Side-chain changes in a minibinder against a RelE/ParE family toxin

A loop tryptophan, next in sequence to an arginine, marks the binding site on this bacterial RelE/ParE family toxin from a type II toxin-antitoxin system. The site also takes in nonpolar strand residues and several other loops, and a 93-residue helical minibinder was modelled against it. Every structure and binding outcome described here was computed, and none was measured.

Target sequence: MTRVELAPVAVANLDALIVTHSLPPDTRTRVRDALTVLESFPDLGPPLTGRWTGYRYLIGPWRWMLFVYVHDPDRQLVEIRTIQDARSGNAALAGPTPDA

Starting binder sequence: NLESDEDFRKYLEKIKKKIRKAVSDPNILKKQVVAQLKYLEEKEGFSKEERKKADKLLKKFVKDEDISKKDLLKDLKKEFSEEKYNLYKKILG

Computed backbone of the complex, before any changes:
Amino acid sequence: MTRVELAPVAVANLDALIVTHSLPPDTRTRVRDALTVLESFPDLGPPLTGRWTGYRYLIGPWRWMLFVYVHDPDRQLVEIRTIQDARSGNAALAGPTPDA
Amino acid sequence: NLESDEDFRKYLEKIKKKIRKAVSDPNILKKQVVAQLKYLEEKEGFSKEERKKADKLLKKFVKDEDISKKDLLKDLKKEFSEEKYNLYKKILG
């Protein structure tokens, strides 16, 4: 069974979206539920191409919520690399968070 | 870091434009669920007859806003073996 984890940047993205969009208290549960399918079907998302080969994407529990992820089959891991608002052209809305 | 990569931001904007066009479709999330279930059916080797039977239920699920994932799961339970139902439950449950 494949593990699904959020990278620290993606956690920060989600935290920021919850605040800026006044998302409901169960948002993190809805996000986790939307990603659970990747435990069984890690390659479900449409692939990115070219320089970004290896990345895939899914639409989250809201039609505007975009997950970009990578599947590492050797580690049995799906890592969510960024969570963004597809309606916004500015990645600064989600802002990077430095890793410790 | 993907978010700081200017070329990644430009690439992702193309995907975002496609998503923004799809956002006007009130059924987009249900269609994503249906795509997931069809992927499951192919991956697990469902027969053409099984896929046709499921397709009837999946079309109804997408068209009727009142049909929930739980309702769909109940309908699938009536039509499929326990083994196949449990596969659908992994996605819908």

All changes were made in the binder. Each mutant was built on, and compared with, the best design up to that point, called the parent sequence.

The first mutant, R20E, reversed a charge in helix 1, where the arginine had lain against target A86 and R87 and hydrogen-bonded to the A86 backbone. By the model, it was about as likely to bind as the parent sequence, which was retained. The glutamate made no lasting contact, and binder F8 and L12 lost some packing. Binder E3 gained a hydrogen bond to target Q84, which may have offset these losses.

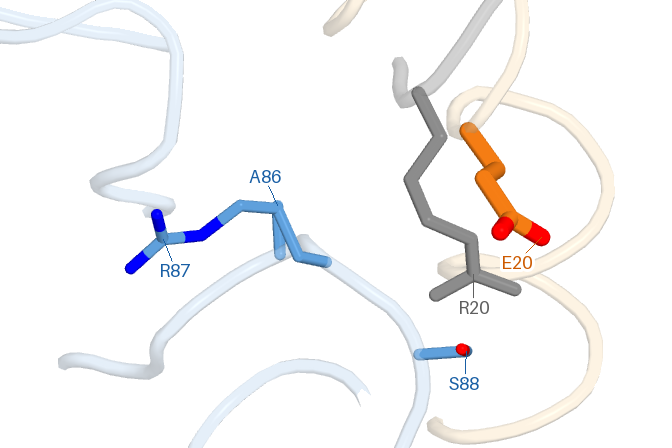
R20E near target A86, R87 and S88, with the old side chain in gray, the new one in orange and target residues in blue. In every panel, a dashed line is a polar contact in that particular model; the text follows the consensus of the predictions, so the two can differ.

L12K put a charge in place of a helix 1 leucine that rested on target L66. This mutant was expected to be a weaker binder and was dropped. It could not be placed reliably on the target, perhaps because lysine is a poor substitute for leucine against a nonpolar strand.

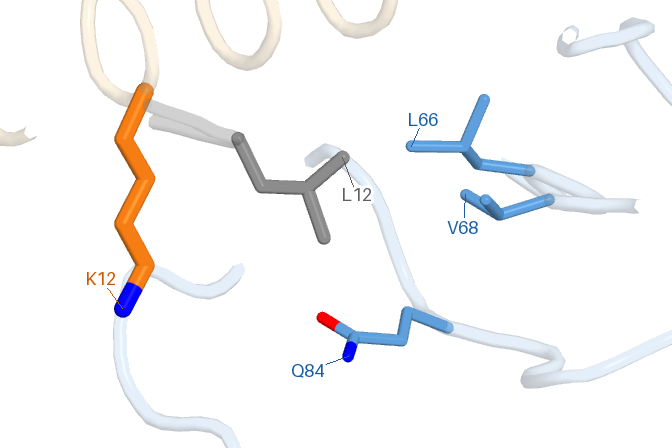
L12K laid onto the parent pose, beside target L66, V68 and Q84.

In F8D+L29A, the phenylalanine being replaced had touched target W52 and V68, and the leucine, in helix 2, had touched target I59 and R63. The model made this mutant less likely to bind, and neither change was kept. Its position on the target was uncertain. Both changes removed nonpolar surface, and either could have been responsible.

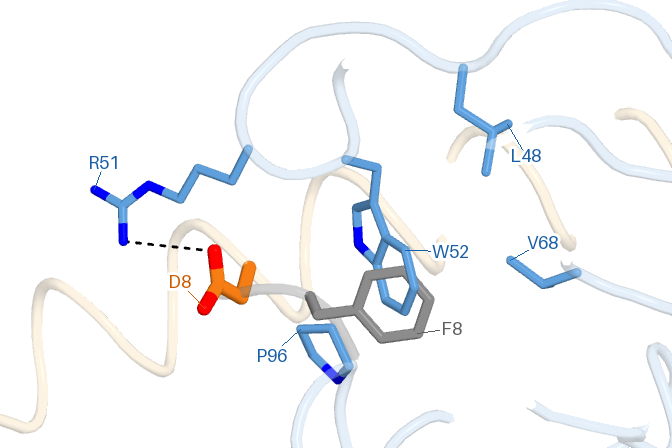
F8D with target L48, R51, W52, V68 and P96.

D25E+L29V lengthened a loop aspartate that only grazed target R63 and shortened the leucine lying against I59 and R63. A weaker binder was expected, so the parent sequence stood. No dependable binding geometry emerged. A need for bulk at position 29 would fit both this mutant and the previous one, although neither tested that position alone.

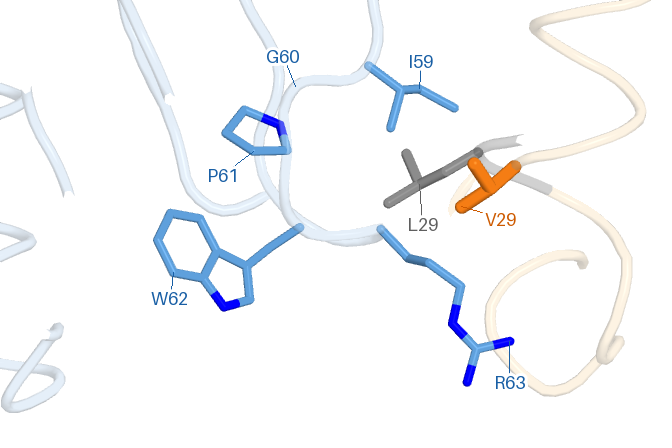
L29V beside the target segment from I59 to R63.

K18G+V23I altered two residues of helix 1. The lysine had no persistent target contact, while the valine leaned on target R63 and hydrogen-bonded to it through its own backbone. This mutant was expected to be a much stronger binder and became the parent sequence. G18 made no steady contact either, but I23 reached target W64 and R87 as well as R63. The backbone hydrogen bond was lost, as was one from binder Q32 to the target I59 backbone. Wider nonpolar packing may have outweighed them, though this mutant could not separate the two changes.

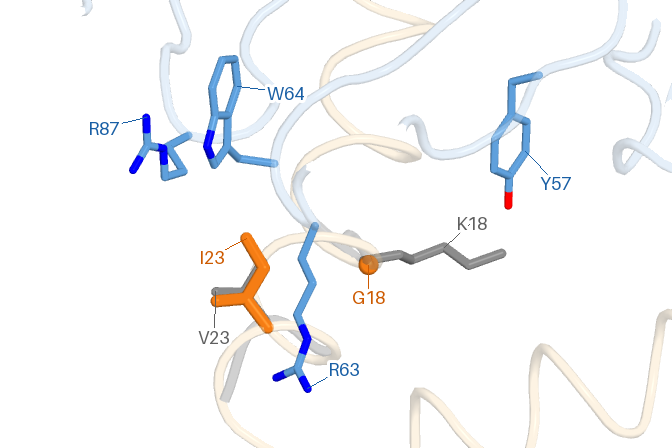
V23I and K18G, with target Y57, R63, W64 and R87.

L12A trimmed the leucine on target L66 to a methyl group. By the model, the mutant was far less likely to bind, and it was discarded. As with lysine at this position, no reliable placement was found. Together, the two results suggested that this spot needs a side chain that is both nonpolar and large enough to cover the strand.

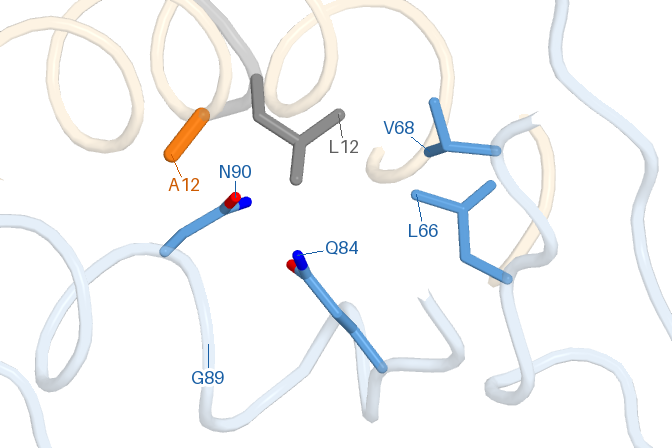
L12A near target L66, V68 and Q84.

D5L replaced an aspartate in the binder's N-terminal loop that formed a salt bridge with target R51 and touched W52. The result was expected to be a weaker binder and was not carried forward. The leucine contacted target P96 instead, and binder E3 lost its hydrogen bonds to target N13 and T82. Despite some new contacts along helix 1, removing the charge pair seems to have unsettled the N-terminal loop.

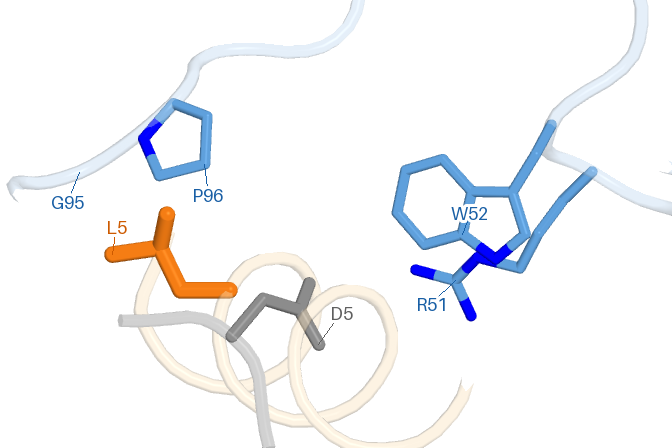
D5L with target R51, W52, G95 and P96.

Y11F+K16M removed two polar groups from helix 1. The tyrosine had packed against target L48 and W52 and hydrogen-bonded to T49, including its backbone. The lysine had lain along target L66, Q84 and A86, hydrogen-bonding to Q84 and the S88 backbone. This mutant was less likely to bind, by the model, and was set aside. F11 kept the ring contacts and added target Y55, while M16 touched Q84, A86, S88 and A91. Neither retained the hydrogen bonds, and binder E3 again lost its own. The extra packing apparently did not repay these losses, but the cost of each change was unresolved.

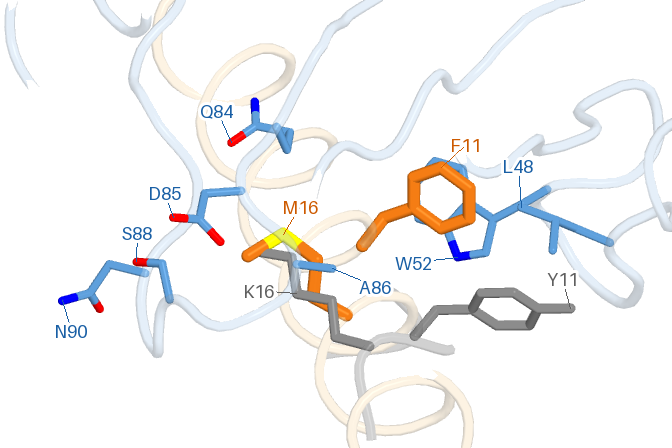
K16M and Y11F, with target L48, W52, Q84, A86 and S88.

E3D shortened by one carbon a loop glutamate that touched target V9 and T82 and hydrogen-bonded to N13 and T82. The mutant was expected to be a stronger binder and took over as the parent sequence. The aspartate kept both hydrogen-bond partners, added target Q84, and packed against A91 instead. A shorter, less flexible side chain may hold the carboxylate among these polar groups more readily.

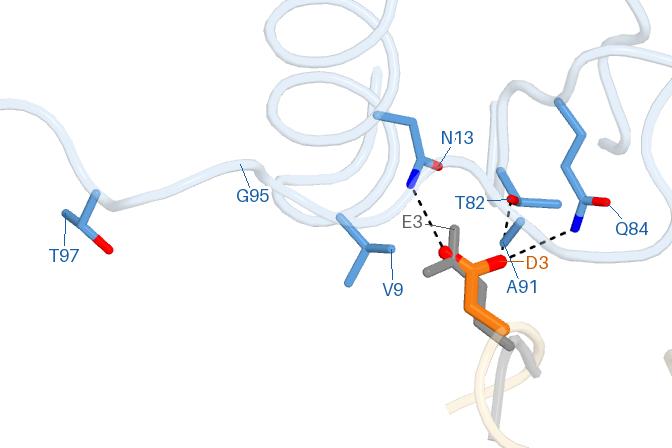
E3D among target V9, N13, T82, Q84 and A91.

Q36M exchanged a helix 2 glutamine resting on target L44 for a nonpolar residue of similar length. The model rated this mutant much less likely to bind, and the glutamine stayed. Methionine touched target V37 as well as L44, and a few contacts appeared near I59 and R63. However, binder E44 left target F41, and binder K90 lost its hydrogen bond to target S40. The binder may have shifted on this patch, but the contacts did not account well for so large a decline.

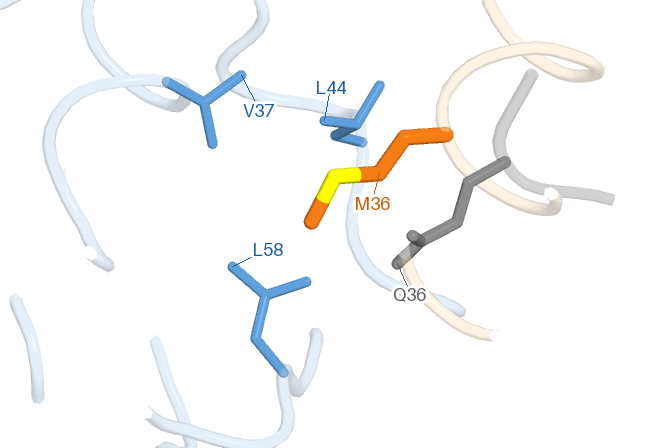
Q36M with target V37, L44 and L58.

L29Y introduced an aromatic ring in place of a leucine that, in the current parent sequence, touched only target R63. This mutant was more likely to bind, by the model, and was adopted. The tyrosine also contacted only R63, while binder I23 picked up a contact with target R87 that it had made in an earlier model. A ring offers a broad face to an arginine and can attract its positive charge, which may explain the gain. That reading also fitted the earlier mutants with smaller residues here.

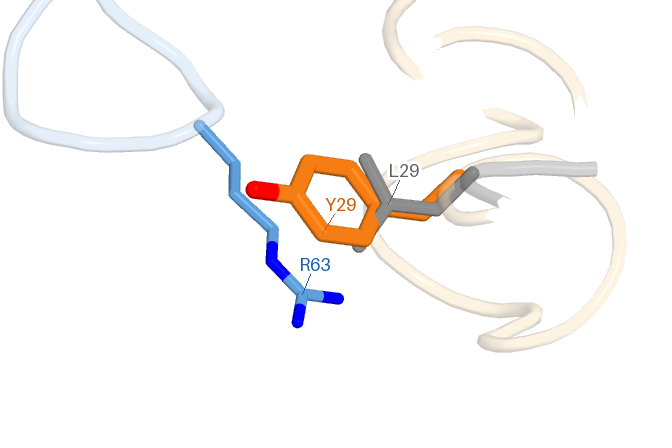
L29Y beside target R63.

I23V restored the original valine in place of the isoleucine touching target R63, W64 and R87. It was expected to be a weaker binder, so I23 remained. Valine still met R63 and W64 but fell short of R87. This single change indicated that the extra carbon had contributed to the gain from K18G+V23I, probably by bridging two target loops. The role of G18 remained unknown.

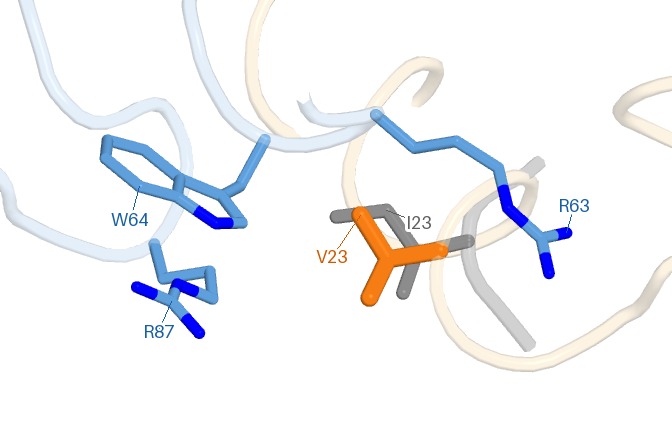
I23V with target R63, W64 and R87.

D5Y+L40Y placed tyrosines at two distant positions. The aspartate had paired with target R51 and touched W52, and the helix 2 leucine had rested on target F41. The mutant was far less likely to bind, by the model, and was rejected. Its placement was too uncertain for contacts to be assigned. Loss of the salt bridge would agree with D5L, but crowding by Y40 could also have contributed.

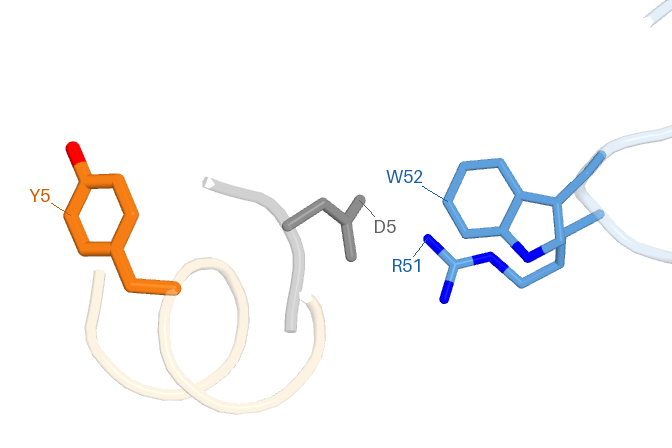
D5Y laid onto the parent pose, beside target R51 and W52.

R20A cut back the arginine that lay against target A86 and R87 and hydrogen-bonded to the A86 backbone. A much weaker binder was expected, and the change was not kept. Alanine made no steady contact, and binder I91 lost its hold on target L44. Glutamate had given up the same local contacts with no clear penalty, so their loss alone did not explain the result. A long polar side chain may matter here, or the arginine may have become more important in this later parent sequence.

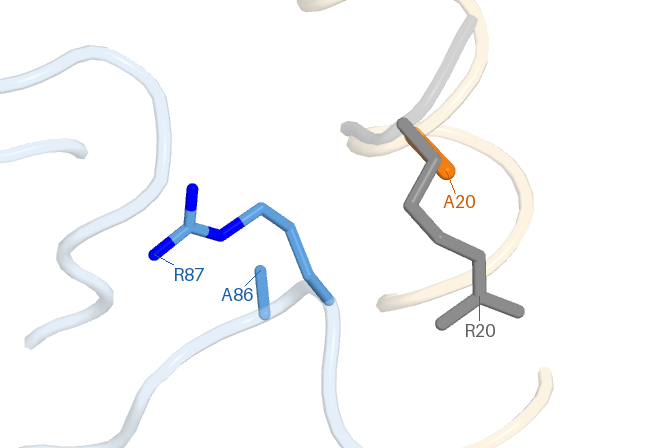
R20A near target A86 and R87.

Y39W enlarged a helix 2 aromatic residue that covered target F41, D43 and L44. This mutant was expected to be a stronger binder and became the parent sequence. Tryptophan kept the same partners. Elsewhere, binder I91 gained target F41 as binder E44 lost it, and binder F8 reached target L48. The larger ring probably covered the nonpolar loop more fully.

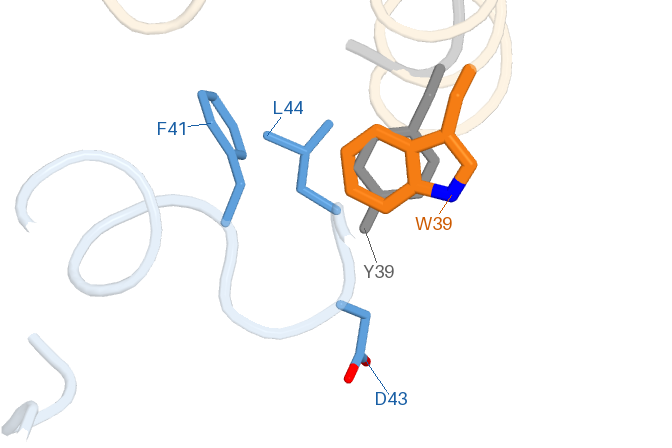
Y39W against target F41, D43 and L44.

R9Q+I19V changed a helix 1 arginine touching target G89 and an isoleucine packed against target I59, L66 and A86. By the model, the mutant was neither more nor less likely to bind, and the parent sequence was retained. Q9 only brushed target Q84 and G89. V19 lost L66, and binder L12 lost V68, but binder I15 picked up L66 and K16 gained a hydrogen bond to the target D85 backbone. Neighbouring residues thus appeared to compensate.

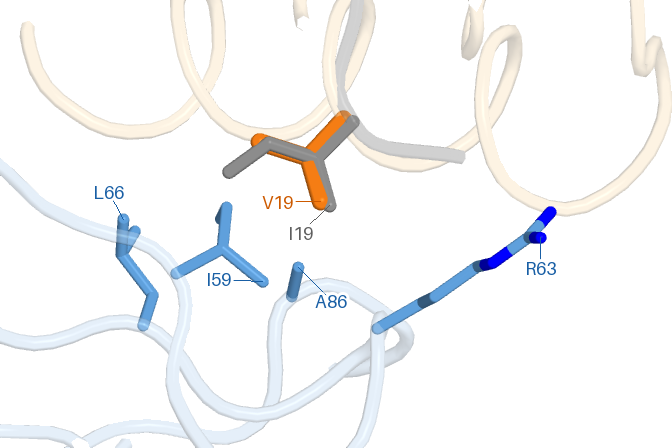
I19V with target I59, R63, L66 and A86.

The best design overall carried E3D+K18G+V23I+L29Y+Y39W. It was expected to be a much stronger binder than the starting design, and its interface was predicted with confidence.

Final binder sequence: NLDSDEDFRKYLEKIKKGIRKAISDPNIYKKQVVAQLKWLEEKEGFSKEERKKADKLLKKFVKDEDISKKDLLKDLKKEFSEEKYNLYKKILG

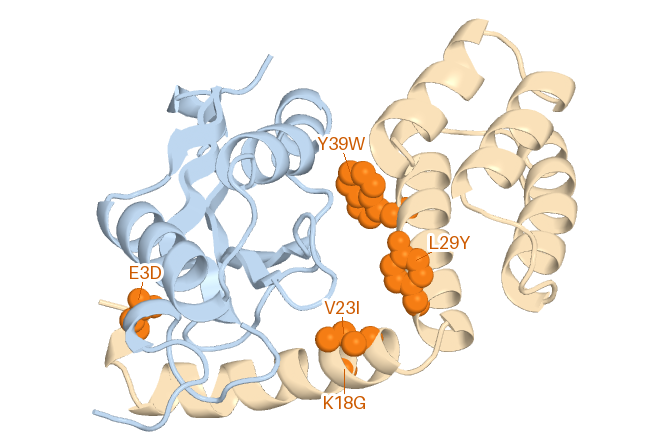
The whole final complex, with the target in pale blue, the binder in pale orange and side chains that differ from the start as orange spheres.

The predictions favored a nonpolar face on binder helix 1, with F8, Y11, L12, I15 and I19 covering target L48, W52, Y57, I59, L66 and V68. Position 12 had the most direct support, faring worse with either a charge or a small side chain. Toward the edges, the predictions favored added bulk: isoleucine at 23 against target R63, W64 and R87, tyrosine at 29 against R63, and tryptophan at 39 over F41 and L44.

They also favored polar anchors around this packing, namely a short acid at position 3 for target N13 and T82, and an acid at 5 for target R51. Y11 and K16 were best left with their hydrogen-bonding groups, although they were tested only together. Alanine at 20 and methionine at 36 were strongly disfavored for reasons that remained unclear. In general, the predictions argued against trading polar residues at this interface for nonpolar ones, even where the replacement touched more of the target.